Ketopantoate hydroxymethyltransferase and a nanobody: working through mutations at the interface

The target is ketopantoate hydroxymethyltransferase from Bacillota, possibly only one domain of it: MIPITFLEDVADYVDGRITKVVLNGYYEITDFDVKQVREGIINMEYKVHNGAVPLITLIELRDSSNNVISSNNVYVPITTDTIITQTIRVKEG

The starting binder is a nanobody, and residues in both chains are simply counted from the first one shown, so these are not standard antibody numbers: QVQLVESGGGSVQAGGSLRLSCAASGSISSFLLMAWFRQAPGKGREGVAVIYAAGGSYDAVKGRFTISQDNAKNTLYLQMNSLKPEDTAMYYCAAAARPTTGGWDNLPDAIDYWGQGTQVTVSS

The predicted pose of the binder on its target:
Amino acid sequence: MIPITFLEDVADYVDGRITKVVLNGYYEITDFDVKQVREGIINMEYKVHNGAVPLITLIELRDSSNNVISSNNVYVPITTDTIITQTIRVKEG
Amino acid sequence: QVQLVESGGGSVQAGGSLRLSCAASGSISSFLLMAWFRQAPGKGREGVAVIYAAGGSYDAVKGRFTISQDNAKNTLYLQMNSLKPEDTAMYYCAAAARPTTGGWDNLPDAIDYWGQGTQVTVSS
Repeated sequence: MIPITFLEDVADYVDGRITKVVLNGYYEITDFDVKQVREGIINMEYKVHNGAVPLITLIELRDSSNNVISSNNVYVPITTDTIITQTIRVKEG
Repeated sequence: QVQLVESGGGSVQAGGSLRLSCAASGSISSFLLMAWFRQAPGKGREGVAVIYAAGGSYDAVKGRFTISQDNAKNTLYLQMNSLKPEDTAMYYCAAAARPTTGGWDNLPDAIDYWGQGTQVTVSS
């Protein structure tokens, strides 16, 4: 059983590595409204402005060197300013 | 240096169809996206359809146009159906190799390669 305090340290490390969101492999967002770690869960919120992309088909979380940390295929039409909420849970595996 | 050359333009009656092609002189697999833009007389260039290397595509004309690509032939296509007089414009092939923080609608400065354009004329 890995102690919760160590899982929180791992989550802090992962959170520190995430510096941007990349939509469709092309459009970059670096400004997060929420980016915090609580109880081994990384919580993120960010805005996708109307006009950024007409449709989100891929959401990646990347570090500053463009390494992909997380990748999700999605289908999200953007017709108004939209807030995206994402979570990552660190768990022993 | 990649060159983009469009073809397939011409005149057609309203309700008709055209298929545009864009031949690239190099591999299109290195682009982050390819797109079709159009420019009507007295207007700015506007995005019409986009296809992303990461997957997915979009058209700005309610599904009447279909963008596709054939990586083996280094060719981008635009199938244009149910054409209307408002679709009359010069159509440009475009490709971007670098990411951007700018929006889709305001992207001409982020496009790395432009074709010379092909004219599409739709009569009523």

Everything below is computed: both the structures and the verdicts come from a structure prediction model scoring the interface, and no binding has been measured in a lab.

Re: Tyr58Asn on this binder, a CDR2 mutation. It is predicted to bind the target more loosely than the starting design. In the starting model, the binder's Tyr58 lies against the target's Pro54. With Asn58 the model doesn't settle on a reliable placement, so there are no new contacts to read. A likely reason is that Asn is smaller and polar, and has no aromatic ring to cover a proline. Tyr58 stays.

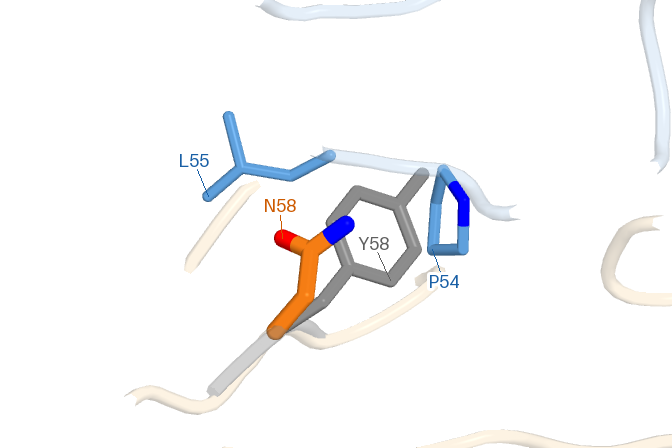
Close-up of Tyr58Asn laid onto the earlier design's pose, with the old side chain in gray, the new one in orange, and the target's Pro54 and Leu55 in blue. Throughout, dashed lines are the polar contacts of just the one model drawn; the text follows the consensus of the predictions, so the two can differ.

The next round stays in CDR2. Variant Gly55Glu is predicted to behave as a compromised binder. The binder's Gly55 has no side chain, and what it gives the interface is a hydrogen bond from its backbone to the target's Thr57. Once Glu is there, the modelled interface is no longer reliable enough to say whether that bond survives. Glu brings both bulk and a negative charge to a spot that had neither, which is probably hard to fit in. The best design so far keeps Gly55.

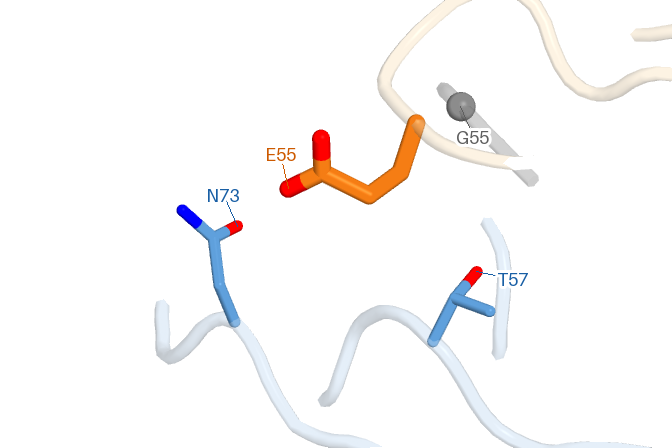
Close-up of Gly55Glu with the target's Thr57 and Asn73.

When Tyr52His, also in CDR2, is modeled, the complex with the target is predicted to be destabilized. The binder's Tyr52 rests on two target residues, Asn24 and Tyr26. His52 gives no trustworthy pose, so its own contacts can't be described. His is still aromatic, but it is smaller and more polar than Tyr, so it may cover those two neighbors less well. Tyr52 remains in place.

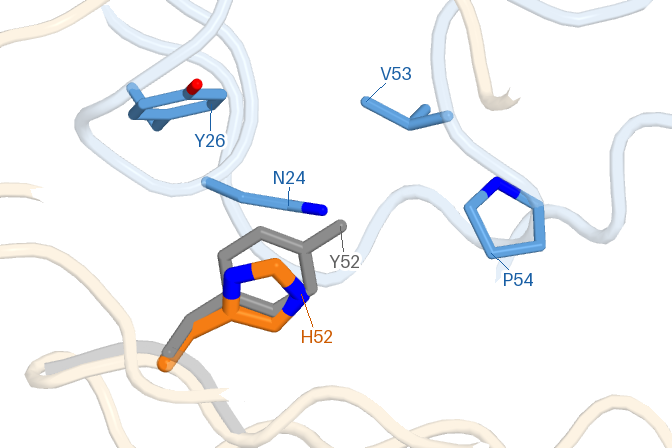
Close-up of Tyr52His laid onto the earlier design's pose, with the target's Asn24, Tyr26, Val53 and Pro54.

Re: Pro99Thr on this binder, in CDR3. It is predicted to bind the target more tightly. The old Pro99 touches the target's Glu28 and nothing more. The new Thr99 still touches Glu28, also reaches the target's Tyr26, and forms a hydrogen bond with Glu28. That fits simple chemistry: Thr has a hydroxyl that can hydrogen-bond to a charged Glu, while a Pro side chain has nothing of the kind. Pro99Thr is carried forward, and every later round builds on it.

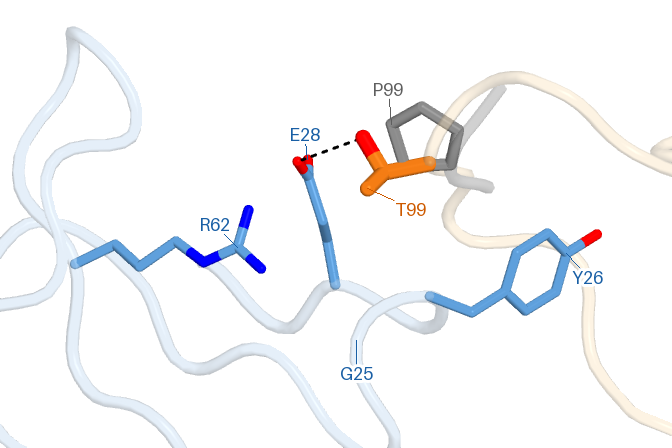
Close-up of Pro99Thr with the target's Gly25, Tyr26, Glu28 and Arg62.

Variant Gly102Val, further along CDR3, is predicted to behave as a badly compromised binder, far worse than the best design so far. The binder's Gly102 makes only slight contact with the target's Tyr26 and Tyr27. For Val102 the model offers no dependable position. Gly is the smallest and most flexible residue, so adding a side chain here may disturb the loop, though the contacts themselves don't show it. Gly102 is kept.

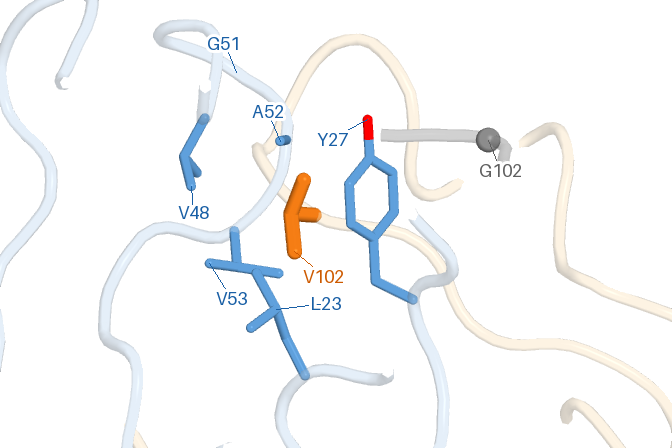
Close-up of Gly102Val laid onto the earlier design's pose, with the target's Leu23, Tyr27, Val48, Gly51, Ala52 and Val53.

Back to position 58 in CDR2. When Tyr58Lys is modeled, the complex with the target is predicted to be strongly destabilized. The contact at stake is again the one between the binder's Tyr58 and the target's Pro54, and again the replacement has no confident placement. Lys is long enough to reach, but it is charged and has no ring, so it is probably a poor partner for a nonpolar proline. Tyr58 stays once more.

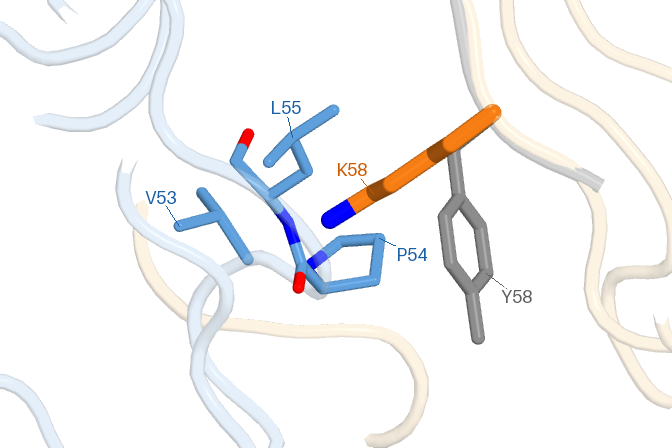
Close-up of Tyr58Lys laid onto the earlier design's pose, with the target's Val53, Pro54 and Leu55.

Re: Ala54Tyr on this binder, in CDR2. It is predicted to bind the target much more loosely. The binder's Ala54 sits close to the target's Asn24, Gly25 and Leu58, but touches them only lightly. Tyr54 comes out without a reliable pose. The likeliest reading is one of size: a large ring is being put where a very small side chain already sits next to the target. Ala54 is retained.

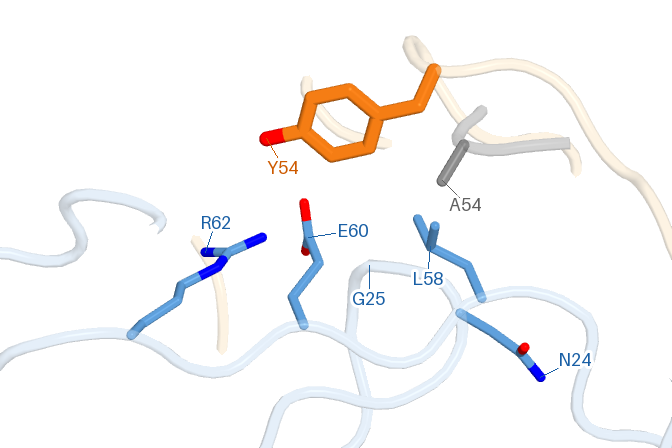
Close-up of Ala54Tyr with the target's Asn24, Gly25, Leu58, Glu60 and Arg62.

Variant Ala96Val, at the start of the CDR3 contacts, is predicted to behave as a severely compromised binder. The binder's Ala96 lies against the target's Tyr26. Val is only a little larger and just as nonpolar, so on paper this is a mild change. The model nevertheless loses confidence in the interface, and the known contacts don't explain why. The best design so far keeps Ala96.

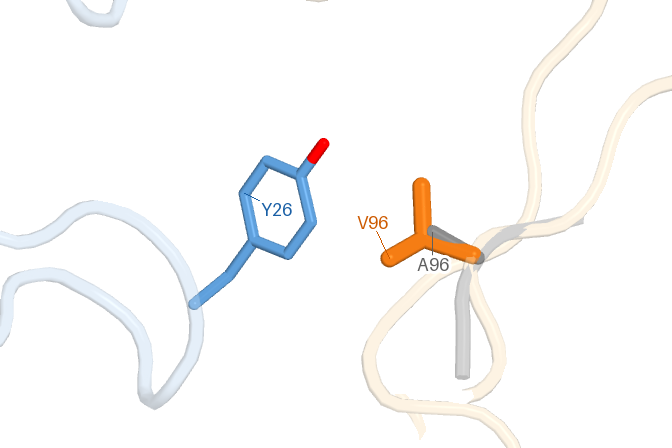
Close-up of Ala96Val laid onto the earlier design's pose, with the target's Tyr26.

When Thr99Trp is modeled, which changes the Thr brought in earlier, the complex with the target is predicted to be strongly destabilized. The binder's Thr99 touches the target's Tyr26 and Glu28 and hydrogen-bonds to Glu28. Trp99 has no dependable pose, so none of that can be counted on. Trp is far bulkier than Thr, and the space that suits a small polar side chain may not hold it. Thr99 stays.

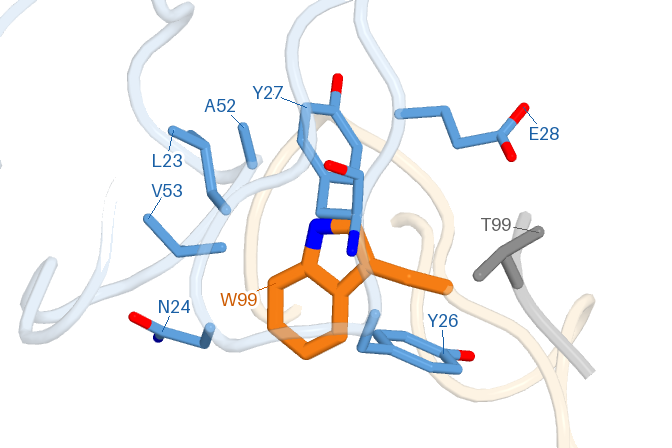
Close-up of Thr99Trp laid onto the earlier design's pose, with the target's Leu23, Asn24, Tyr26, Tyr27, Glu28, Ala52 and Val53.

Re: Tyr58Trp on this binder, the same CDR2 position that has already been tried as Asn and Lys. It is predicted to bind the target more tightly. The old Tyr58 covers the target's Pro54, while the new Trp58 covers both Pro54 and its neighbor Leu55. Trp keeps the aromatic character and adds nonpolar surface, which probably suits these two greasy target residues. Tyr58Trp is carried forward alongside Pro99Thr.

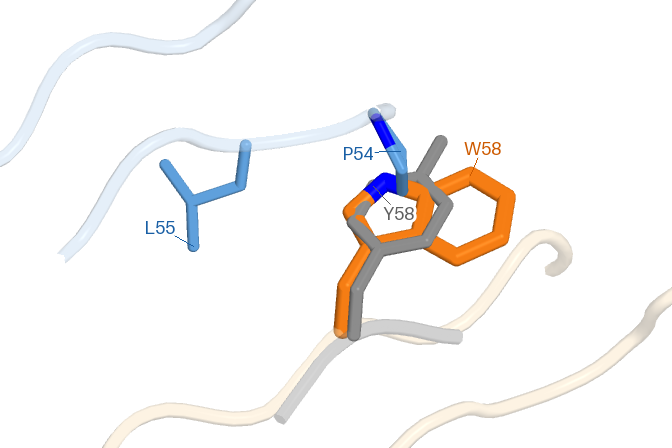
Close-up of Tyr58Trp with the target's Pro54 and Leu55.

Variant Leu32Lys, in CDR1, is predicted to behave as a heavily compromised binder. The binder's Leu32 rests on the target's Tyr26, a nonpolar contact with an aromatic ring. The model can't place Lys32 with any confidence. Swapping a greasy side chain for a positively charged one probably costs that contact, since the charge would rather stay in water. Leu32 remains.

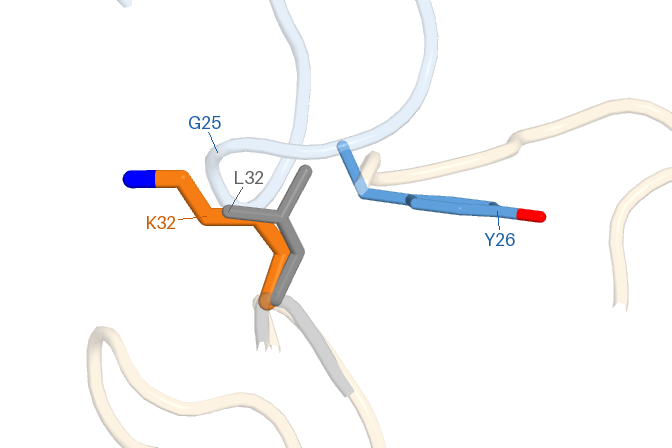
Close-up of Leu32Lys laid onto the earlier design's pose, with the target's Gly25 and Tyr26.

When Thr100Asp, in CDR3, is modeled, the complex with the target is predicted to be strongly destabilized. The binder's Thr100 pairs backbone to backbone with the target's Tyr26 and Glu28, and its side chain also rests on Tyr26. With Asp100 there is no trustworthy pose, so that pairing can no longer be relied on. One plausible cause is that Asp puts a negative charge near Glu28, which is negative too. Thr100 is kept.

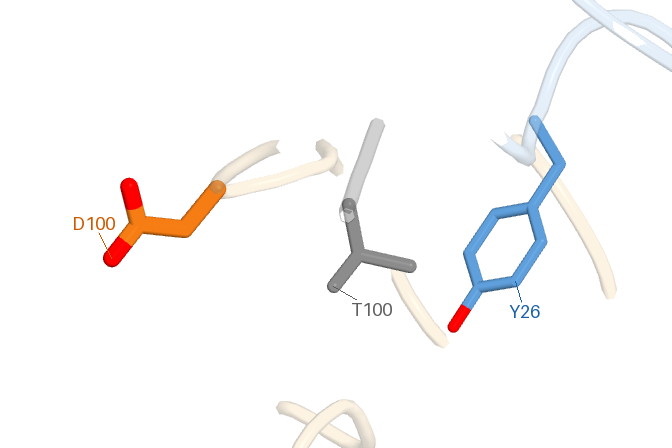
Close-up of Thr100Asp laid onto the earlier design's pose, with the target's Tyr26.

Re: Leu32Ile on this binder, back in CDR1. It is predicted to bind the target about as well as the best design so far. The binder's Leu32 lies against the target's Tyr26, and Ile32 does the same. The two side chains have the same atoms in a different arrangement and are equally nonpolar, which probably accounts for the tie. With nothing gained, Leu32 stays in the design.

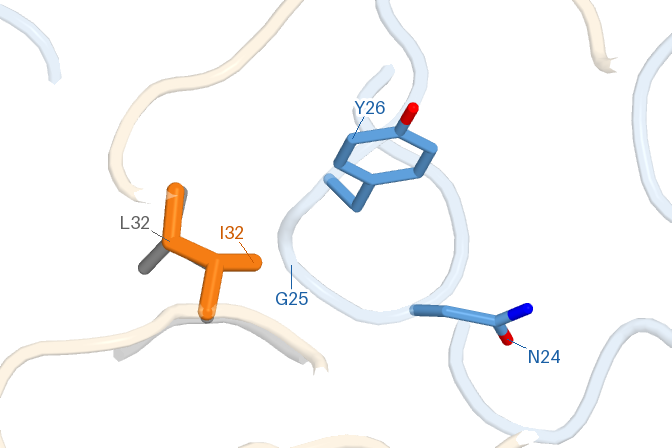
Close-up of Leu32Ile with the target's Asn24, Gly25 and Tyr26.

The next round combines two CDR3 mutations, Ala96Leu and Gly102Val. The double variant is predicted to behave as a much improved binder. The contacts hardly change: Leu96 rests on the target's Tyr26 as Ala96 did, and Val102 only grazes the target's Tyr27, as Gly102 did. Leu does offer more nonpolar surface to Tyr26 than Ala, which may help. But Gly102Val did badly alone in an earlier background that still had Tyr58, and Ala96Leu is never modelled alone, so the gain belongs to the pair. Both mutations are carried forward.

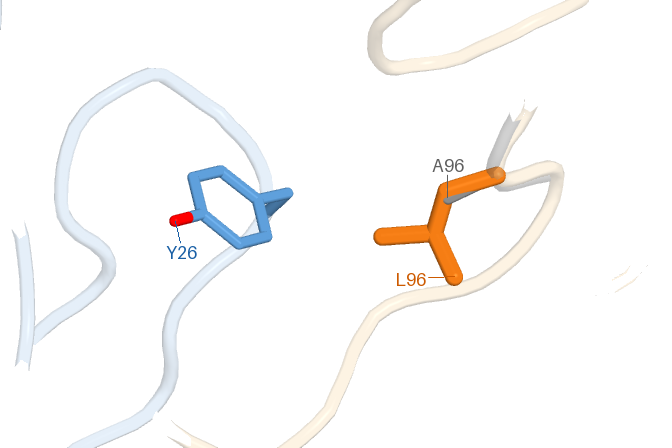
Close-up of Ala96Leu with the target's Tyr26.

Another pair follows, Leu32Pro in CDR1 with Trp58Gly in CDR2. When the two are modeled together, the complex with the target is predicted to be strongly destabilized. Pro32 still touches the target's Tyr26. Gly58, however, has no steady contact with the target, so the cover that Trp58 gave to Pro54 and Leu55 is gone. A hydrogen bond between the binder's Tyr52 and the target's Asn24 disappears as well. Losing the large aromatic side chain is a likely contributor, but the two mutations aren't separated here. Leu32 and Trp58 both stay.

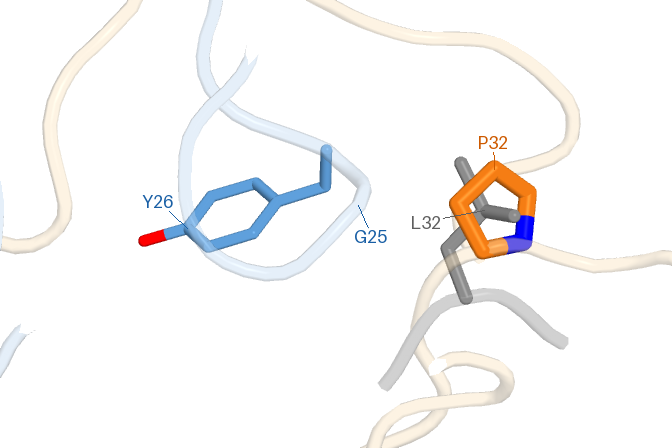
Close-up of Leu32Pro with the target's Gly25 and Tyr26.

Re: Tyr52Asn plus Gly103Tyr on this binder, one mutation in CDR2 and one in CDR3. Together they are predicted to bind the target far more loosely. The binder's Tyr52 touches the target's Asn24 and Tyr26 and hydrogen-bonds to Asn24, while Gly103 sits lightly against Tyr27, Gly51 and Ala52. Neither replacement has a dependable pose. Asn52 gives up an aromatic ring and Tyr103 adds a bulky one, and either could be the problem. The best design so far keeps Tyr52 and Gly103.

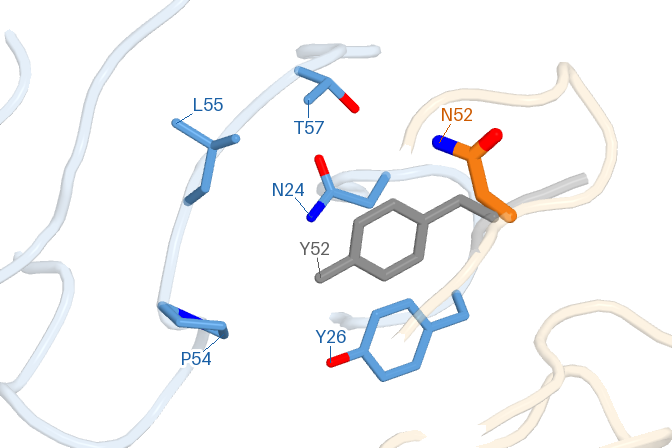
Close-up of Tyr52Asn laid onto the earlier design's pose, with the target's Asn24, Tyr26, Pro54, Leu55 and Thr57.

Variant Thr101Asp, in CDR3, is predicted to behave as a binder equivalent to the best design so far. The binder's Thr101 rests on the target's Glu28, whereas Asp101 makes only light contact with Tyr27 and Glu28. A negative charge near Glu28 might be expected to hurt, yet the prediction shows no clear cost. Perhaps this side chain matters little to the interface. Thr101 is kept, since the mutation brings no gain.

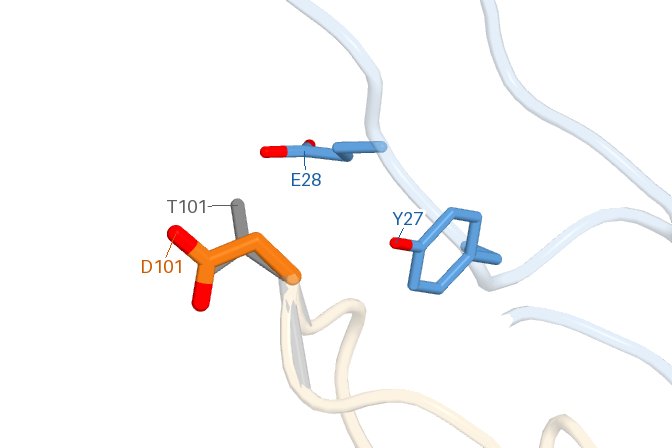
Close-up of Thr101Asp with the target's Tyr27 and Glu28.

When Leu33Tyr, in CDR1, is modeled, the complex with the target is predicted to be strongly destabilized. The binder's Leu33 lies against the target's Tyr26. Tyr33 has no confident placement, so it can't be said to keep that contact. Tyr is larger than Leu and carries a polar hydroxyl, and either feature may be unwelcome in a spot that holds a compact, greasy side chain. Leu33 stays.

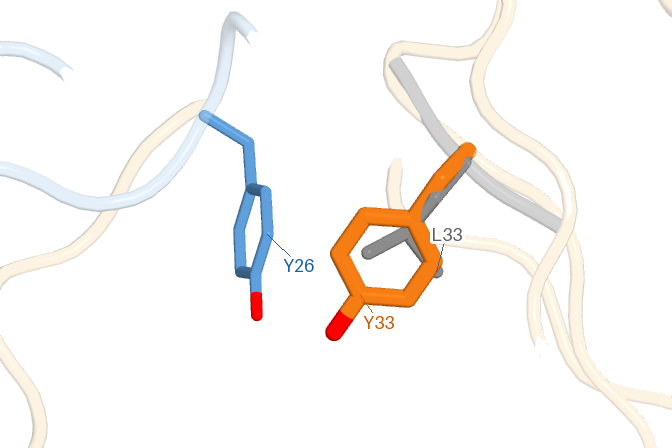
Close-up of Leu33Tyr laid onto the earlier design's pose, with the target's Tyr26.

The overall best is therefore the design carrying Pro99Thr, Tyr58Trp, Ala96Leu and Gly102Val. It is predicted to bind far better than the starting nanobody, and its modelled interface is a confident one: QVQLVESGGGSVQAGGSLRLSCAASGSISSFLLMAWFRQAPGKGREGVAVIYAAGGSWDAVKGRFTISQDNAKNTLYLQMNSLKPEDTAMYYCAALARTTTVGWDNLPDAIDYWGQGTQVTVSS

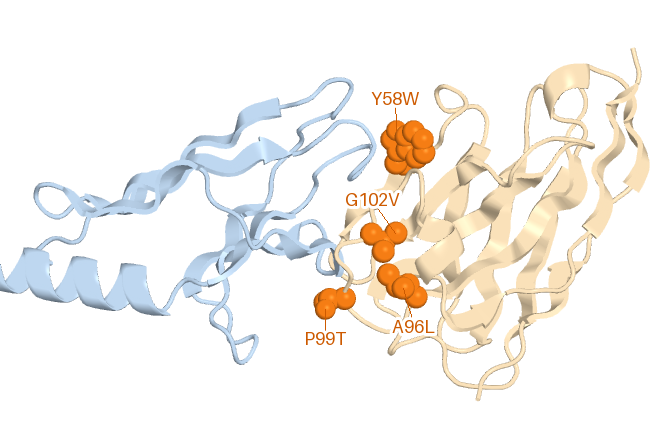
The whole final complex, with the target in pale blue, the binder in pale orange, and the side chains that differ from the start shown as orange spheres.

So what does this target want from a binder, as far as the predictions go? They favor a nonpolar cluster around the target's Tyr26. Binder position 32 accepts Leu or Ile but not Lys, and position 33 favors Leu over Tyr. Position 96 is touchier: Val does badly alone, while Leu does well, though only ever seen together with Gly102Val.

Around the target's Pro54 and Leu55, the predictions favor a large aromatic side chain at binder position 58. Trp beats Tyr, and Asn and Lys both lose to Tyr. Gly also fares badly there, but only in company with Leu32Pro. Next door, Tyr52 looks worth keeping for its contacts with the target's Asn24 and Tyr26, since His is worse and Asn, paired with Gly103Tyr, is much worse.

Near the target's Glu28, a small side chain that can hydrogen-bond is favored at position 99, where Thr beats both Pro and Trp. Thr100 is best left alone, as its backbone pairs with the target and Asp there is predicted to be very costly. Position 101 is more forgiving, with Thr and Asp about equal. Trp104 also pairs with the target through its backbone, at Gly51 and Ala52, and lies on Pro54, but no mutation tests it.

As for what to avoid, the predictions disfavor bulk at the tight CDR2 positions, with Tyr at 54 and Glu at 55 both losing. They also disfavor new charges at 32, 55, 58 and 100, although Asp at 101 shows this isn't a blanket rule. Position 102 carries a caution of its own: Val is predicted to be harmful in one background and part of a large gain in another, so a mutation that fails once may deserve a second look after its surroundings change.